A nanobody against a Bacillales M10 peptidase domain

An aspartate on one strand of the target stood out at this site, a negative charge beside a patch of leucine, isoleucine, methionine and tyrosine side chains. The target was a peptidase M10 metallopeptidase domain-containing protein from Bacillales, and the binder was a 121-residue nanobody. All structures and binding changes here were computed, not measured.

Target sequence: MLRKRAKFATGLFTVVASLSFLTTSAFADHLGGKWDVYNVIYEDINLTSKYSRVLWSAADEWNAISEINLSPADDETGYIAVKHQPKTEDYNLGRTGLYGLGMPYDEMGRLNRGPYASADLIIVRYTCDPLDTTDTIKTITHEFGHTLGLAHTSDTSIDSIMDKSDVFKVRIEGPTRYDRNELRALYD

Starting nanobody: DVQLVESGGGLVQAGGSLRLSCAASGFTYVPLVMYWGRQAPGKGREWVSGIRMFTGRTAYASSVKGRFTISRDNAKNTLYLQMNNLKPEDTALYYCARLVFDESNQLEEYWGQGTQVTVSS

Predicted complex (target, then binder):
Amino acid sequence: MLRKRAKFATGLFTVVASLSFLTTSAFADHLGGKWDVYNVIYEDINLTSKYSRVLWSAADEWNAISEINLSPADDETGYIAVKHQPKTEDYNLGRTGLYGLGMPYDEMGRLNRGPYASADLIIVRYTCDPLDTTDTIKTITHEFGHTLGLAHTSDTSIDSIMDKSDVFKVRIEGPTRYDRNELRALYD
Amino acid sequence: DVQLVESGGGLVQAGGSLRLSCAASGFTYVPLVMYWGRQAPGKGREWVSGIRMFTGRTAYASSVKGRFTISRDNAKNTLYLQMNNLKPEDTALYYCARLVFDESNQLEEYWGQGTQVTVSS
């Protein structure tokens, strides 16, 4: 088990009690909110080639269900902004073991509240640069799950790409049947 | 040990302008989101404007869009709200907030005490 690598998402592996403007509806496997459009466009914002080359593959893992579609933007108008946190920043999130963030926002910029109007997907280079291609894809796929409204999986006995502790396991190739069912429940 | 301190409130006539500041200190991690909220007497809290740290994207409540501008100065660790063409309905306690990860990778929200803005008709 890769315990130091498996604990990442929006940082919500427990229910976050909302104050005032940051309200989360804590459902076990849902963050709160969803997109109200079928086509959710993501934008590659100056990713290095390691990540840019696999971005489509990671997003497309979720397109196997019919309820929502992730597709690349041709210009600057993407709903999901996909960016790095560089290795060299003084406040580098990777020093605490974080691999990425998937953060959906409503039209007022409130995190984990719907209808979603935008999202940020942050790839933490400090921790992600050493990953091989397979684990890089798994990491980005996991963060896209968060941008779609999925929380970490609450039942750790179930194989899930949204697992906070074990997503790098060989038997987890991408979204599992469990993950697809959680997404269908959210968007159905 | 962490602090958010708002300043720049006061009494102003309708049509006037104010610039609010929010100075931050004691934080060890960069914020994910910084925002301004307000609370008028006898009313619930209202989100006003926010900025996302990693992308720089901003958002505004419809009631203030076009009149208010959020900005930041990262070197001074300070968030600003420029408020133009103020109206009596903008009268409220204005406060800033930050959403950050703490040392335990828990998502935390911190708020200041607020600065009073009073707009006379």
């Amino acid at each position: 088990m890769l315990r130091k690598r498996a604990k990442f998402a929006t940082g919500l592996f427990t229910v976050v009690a909302s104050l005032s403007f940051l309200t989360t509806s804590a459902f076990a496997d849902h963050l709160g909110g969803k997109w109200d459009v079928y086509n959710v466009i993501y934008e590659d914002i100056n990713l290095t080639s390691k990540y840019s080359r696999v971005l489509w593959s990671a997003a497309d893992e979720w397109n196997a269900i019919s309820e929502i579609n992730l597709s690349p933007a041709d210009d600057e108008t993407g709903y999901i902004a996909v960016k790095h946190q560089p290795k060299t920043e003084d406040y580098n999130l990777g020093r605490t073991g974080l691999y990425g963030l998937g953060m959906p926002y409503d039209e007022m910029g409130r995190l984990n509240r719907g209808p979603y109007a935008s999202a940020d997907l942050i790839i933490v280079r400090y921790t992600c640069d050493p990953l091989d291609t397979t684990d890089t894809i798994k990491t980005i796929t996991h963060e896209f799950g968060h941008t779609l409204g999925l929380a970490h999986t609450s039942d750790t006995s179930i194989d899930s790409i949204m697992d906070k502790s074990d997503v790098f396991k060989v038997r987890i190739e991408g979204p599992t049947r469990y993950d697809r069912n959680e997404l269908r429940a959210l968007y159905d | 040990d962490v602090q958010l301190v708002e300043s720049g409130g006061g009494l102003v006539q309708a049509g006037g302008s104010l610039r609010l500041s929010c100075a931050a200190s004691g934080f060890t991690y960069v914020p994910l989101v910084m925002y301004w909220g307000r609370q008028a007497p006898g009313k619930g809290r209202e989100w006003v404007s926010g900025i996302r740290m990693f992308t720089g994207r901003t958002a505004y409540a419809s009631s203030v869009k076009g009149r208010f501008t959020i900005s930041r100065d990262n070197a001074k660790n300070t968030l600003y709200l420029q408020m133009n063409n103020l109206k009596p309905e903008d009268t409220a306690l204005y406060y800033c907030a930050r959403l950050v990860f703490d040392e335990s990778n828990q998502l935390e929200e911190y708020w200041g005490q607020g600065t009073q803005v009073t707009v006379s008709s």

Numbering ran sequentially along each chain. In the starting model, the binder's Arg52 in CDR2 formed a salt bridge with that aspartate, Asp120, while the binder's Phe54, CDR1 and CDR3 lay against the hydrophobic patch. Each mutant was made from the best design so far, the incumbent, and compared with it.

With L32I/F54L, the complex was predicted to be about as stable as before, so the start remained the incumbent. In CDR1, Leu32 had rested on target Met103, which Ile32 only grazed. In CDR2, Leu54 still met target Gln85 and Leu93 but no longer reached Ile122. The pose shifted, and binder Arg57 lost its polar contacts, at no evident net cost.

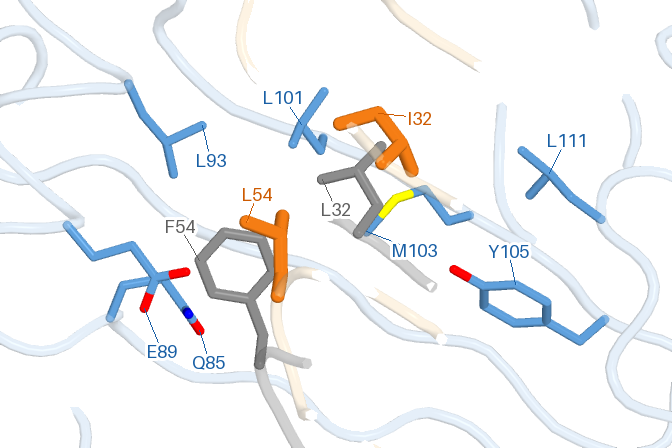
L32I/F54L near target Gln85, Leu93 and Met103, with old side chains gray, new ones orange and target residues blue. Dashes in these pictures mark polar contacts in a single prediction; a bond that most other predictions lack is treated as absent in the text.

F101L: predicted binding improved, making this mutant the incumbent. The CDR3 phenylalanine had touched target Leu93, Leu98 and Leu101, and the leucine kept only the last. However, the pose shifted, bringing binder Phe54 onto target Leu101 and binder Asn105 onto target Leu98. The smaller side chain may have let its neighbors settle closer.

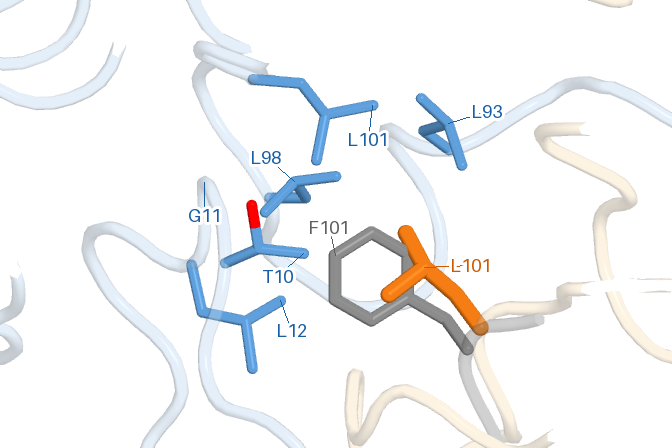
F101L with target Leu93, Leu98 and Leu101.

Computed against the incumbent, F54W was negative for binding. Tryptophan kept most of the phenylalanine's contacts and added target Pro86 and Glu89, but lost Met103, while binder Asn105 came off target Leu98. The larger ring probably disturbed the fit around it.

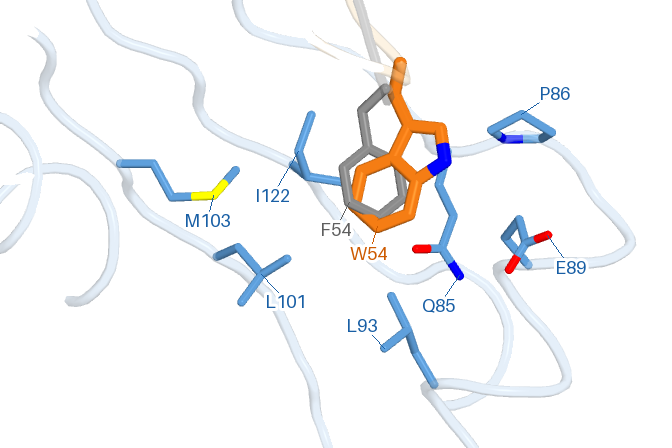
F54W with target Pro86, Glu89 and Met103.

The next change was P31I/F54Q, and the modelled hold on the target was looser. Position 31 in CDR1 made no lasting contact either way. Gln54 gained hydrogen bonds to target Gln85 but left Leu93, and binder Leu101 parted from target Leu101. The new bonds apparently did not repay the lost hydrophobic packing, though removing proline could also have altered CDR1.

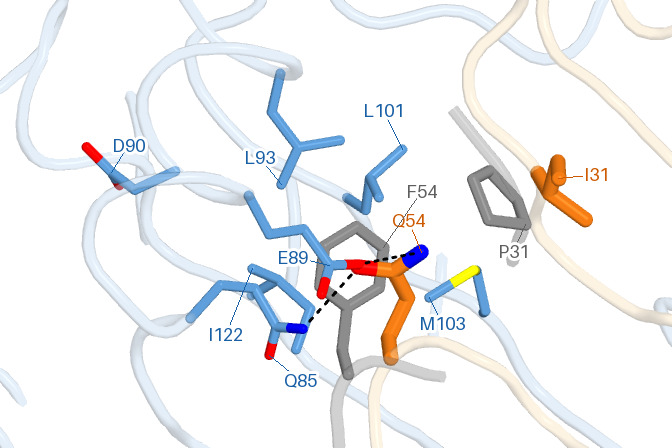
P31I/F54Q with target Gln85, Leu93 and Leu101.

The prediction for T55L/R57H was greatly weakened binding. In CDR2, Thr55 had sat against target Asp120, and Arg57 had hydrogen-bonded to the backbone of target Gly78. The mutant could not be placed reliably, so its contacts were unknown. A greasy leucine or a shorter histidine may have suited this polar edge poorly.

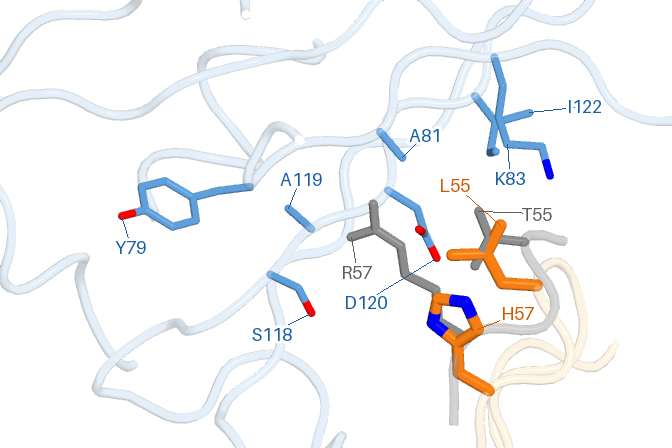
T55L/R57H with target Tyr79, Ala81 and Asp120.

Once the binder acquired Y110D, the complex was expected to be about as stable as before. In CDR3, a hydrogen bond to target Arg5 became a salt bridge, and the aspartate also touched target Arg3. Further hydrogen bonds appeared elsewhere, so the contacts did not explain the flat result. Binder Tyr110 stayed.

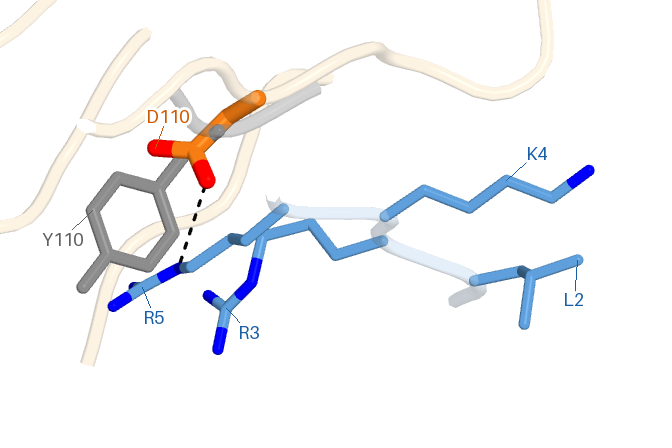
Y110D with target Arg3 and Arg5.

R52G/N105G: predicted binding deteriorated sharply, and no trustworthy complex emerged. Binder Arg52 had paired with target Asp120, hydrogen-bonded to Ser118 and leaned on Tyr105. In CDR3, Asn105 had hydrogen-bonded to target Thr96 and touched Leu98. Glycines removed both side chains and probably loosened both loops, but their separate costs remained unknown.

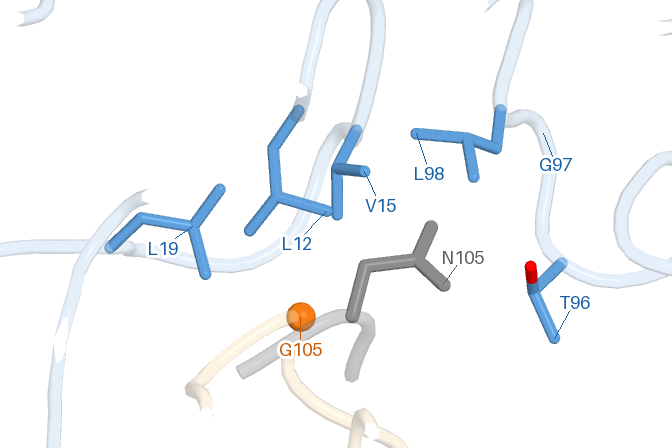
N105G, laid onto the earlier design's pose, with target Thr96, Gly97 and Leu98.

For L107N/E109F, both in CDR3, the computed outcome was negative. Leu107 had rested on target Phe8 and Leu111 and shared a backbone hydrogen bond with Phe8, while binder Glu109 had only brushed the target's N-terminal strand. Neither replacement held a contact, and binder Trp47, Leu99 and Leu101 also lost packing. Losing the hydrophobic leucine was a plausible cause.

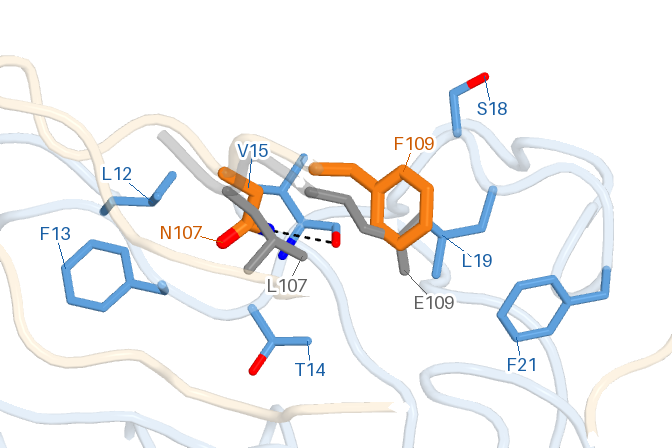
L107N/E109F with target Leu12, Phe13 and Leu19.

With V30M/F54D, the modelled hold was far looser and the binder's placement uncertain. Val30 in CDR1 had touched target Leu93, and binder Phe54 had covered target Leu93, Leu101, Met103 and Ile122. Burying a carboxylate there was a likely penalty, although the longer methionine may have contributed.

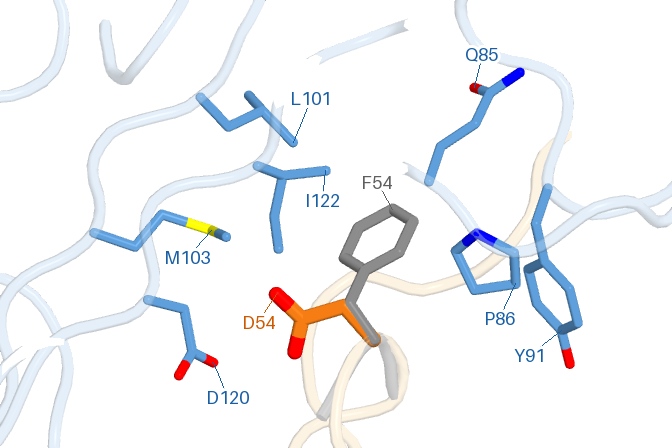
F54D, laid onto the earlier design's pose, with target Leu101, Met103 and Ile122.

F54L/L101K was predicted to weaken binding severely, leaving no dependable pose. Both original side chains had touched target Leu101. Leucine at binder position 54 had been tolerated earlier, though in a different background, so suspicion fell mainly on the charged lysine facing a hydrophobic surface.

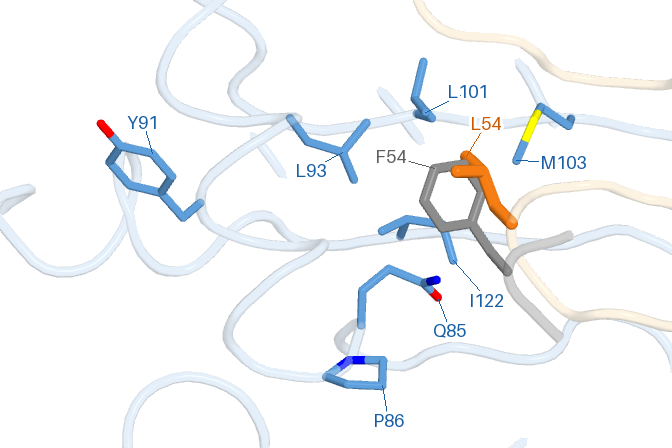
F54L with target Leu93, Leu101 and Ile122.

With P31M/L32Y in CDR1, the complex was expected to be much less stable, and its geometry was unresolved. Pro31 had made no lasting contact, whereas Leu32 had lain on target Met103. Tyrosine may have been too bulky there, or the loop may have needed proline's rigidity.

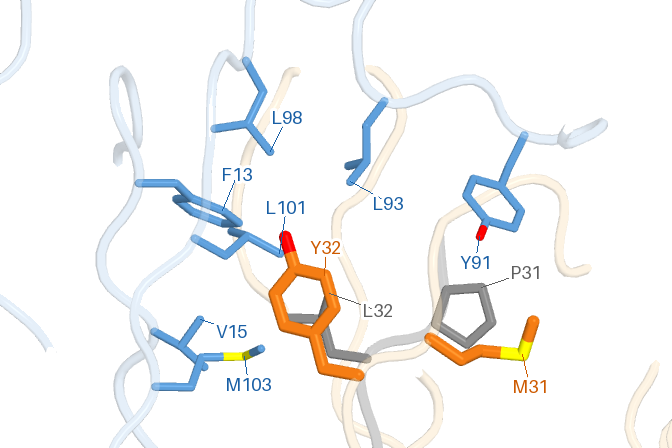
P31M/L32Y with target Tyr91, Leu101 and Met103.

T55E: predicted binding fell steeply, and the binder found no convincing position. This substitution put a negative charge where threonine had touched target Asp120, suggesting repulsion. Since the leucine-bearing mutant had also fared badly, limited room may have mattered too.

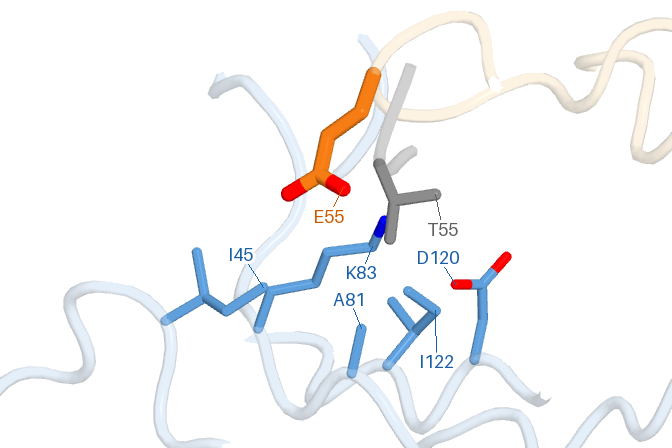
T55E with target Lys83, Asp120 and Ile122.

Computed against the incumbent, S104G was essentially flat and was not kept. Neither serine nor glycine at this CDR3 position engaged the target consistently. The pose moved and binder Asn105 left target Leu98, without apparent penalty.

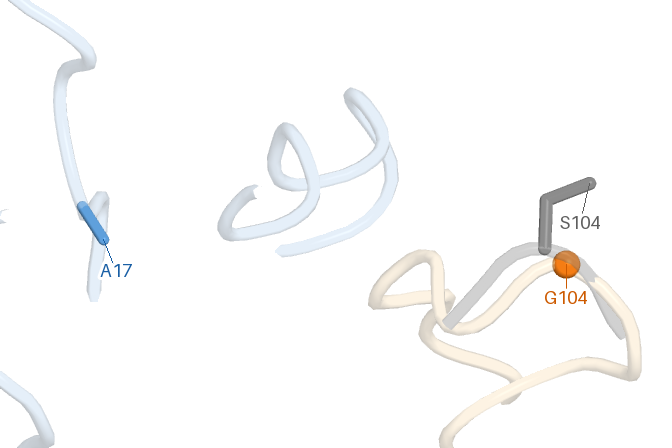
S104G with target Ala17.

The next change was M53Y/A59D in CDR2, and the predicted hold was tighter, giving a new incumbent. Met53 had lacked a stable partner, whereas Tyr53 lay against target Glu89 and hydrogen-bonded to it. Binder Asp59 kept alanine's contact with target Met108 and added Gly109. Binder Phe54 gained a backbone hydrogen bond to target Gln85, although binder Leu101 lost its packing. Either substitution could have supplied the gain.

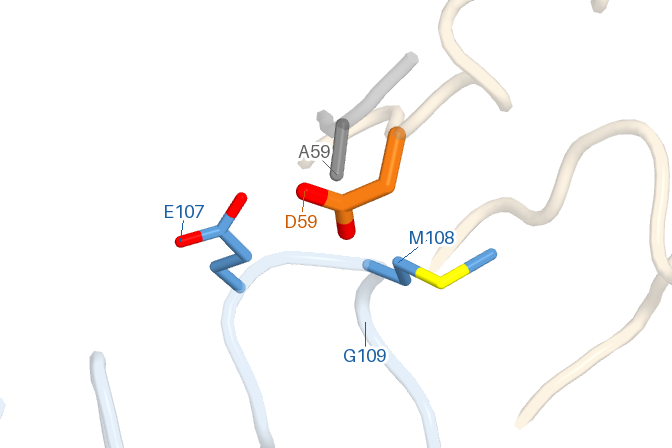
A59D with target Glu107, Met108 and Gly109.

V33L/Q106E was predicted to strengthen binding, and both substitutions were carried forward. In CDR1, Leu33 rested on target Tyr105 as valine had. In CDR3, Gln106 had only skimmed target Arg5 and Lys164, but Glu106 formed a salt bridge with the lysine. That charge pairing offered a plausible explanation, though it was never tested alone.

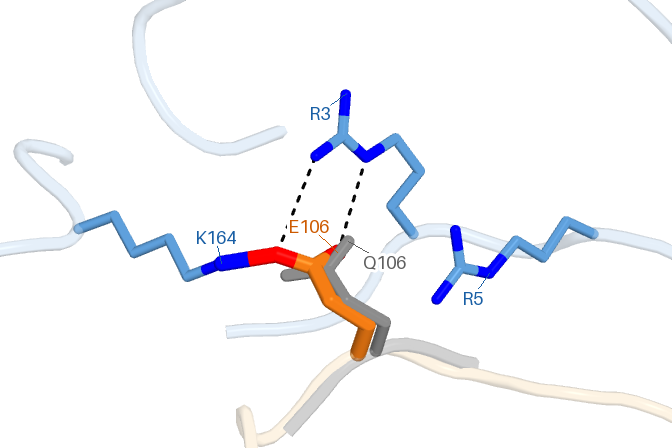
Q106E with target Arg3, Arg5 and Lys164.

Once the binder acquired D59Y, the modelled complex was far less stable. Tyrosine retained the contacts with target Met108 and Gly109, reached Glu107 and hydrogen-bonded to Ser118. Yet the pose shifted, separating binder Leu33 from target Tyr105 and costing framework Trp47 its hydrogen bond to target Met108 and its contact with Gly109. The large ring seemed to gain contacts at its neighbors' expense.

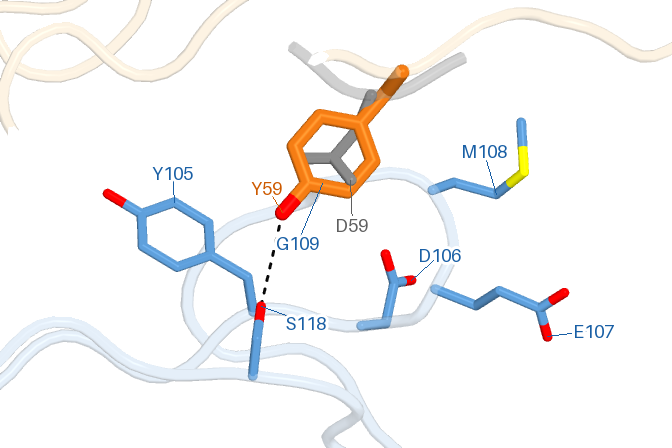
D59Y with target Glu107, Met108, Gly109 and Ser118.

The best design overall therefore carried V33L/M53Y/A59D/F101L/Q106E. Its predicted binding was far better than the start's, and its interface was modelled with confidence.

Final nanobody: DVQLVESGGGLVQAGGSLRLSCAASGFTYVPLLMYWGRQAPGKGREWVSGIRYFTGRTDYASSVKGRFTISRDNAKNTLYLQMNNLKPEDTALYYCARLVLDESNELEEYWGQGTQVTVSS

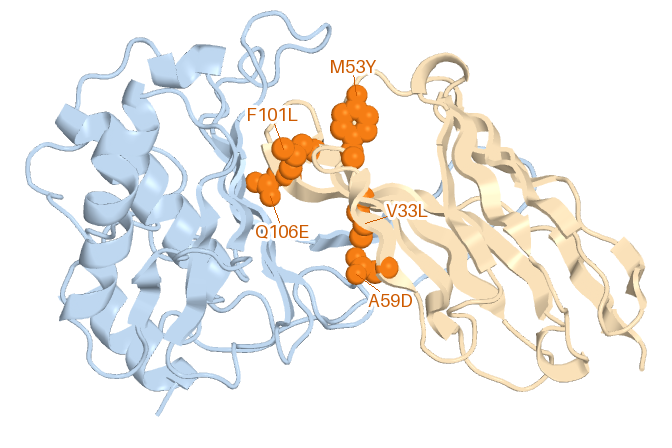
The whole final complex, with the target pale blue, the binder pale orange and side chains differing from the start as orange spheres.

Taken together, the predictions favored a binder that met target Asp120 with Arg52 and a small, uncharged Thr55. Over the hydrophobic patch they favored nonpolar binder side chains of moderate size: Val30, Leu32, Leu33 and Phe54, with leucine rather than phenylalanine at 101. Around the edge, the preferred design kept binder Asn105 against target Thr96, retained binder Leu107, and offered acidic CDR3 residues at 102, 106 and 108 to target Arg5, Lys7 and Lys164. Binder Tyr53 and Asp59 were favored as a pair, with Asp59 and Trp47 against the target's Met108 loop.

The predictions disfavored tryptophan at binder position 54, glutamate at 55 and tyrosine at 59. Judging from paired substitutions only, they also disfavored polar or charged residues on the hydrophobic patch, and glycines at 52 and 105. Extra contacts at one position were no guarantee of better predicted binding, particularly when neighboring residues lost theirs.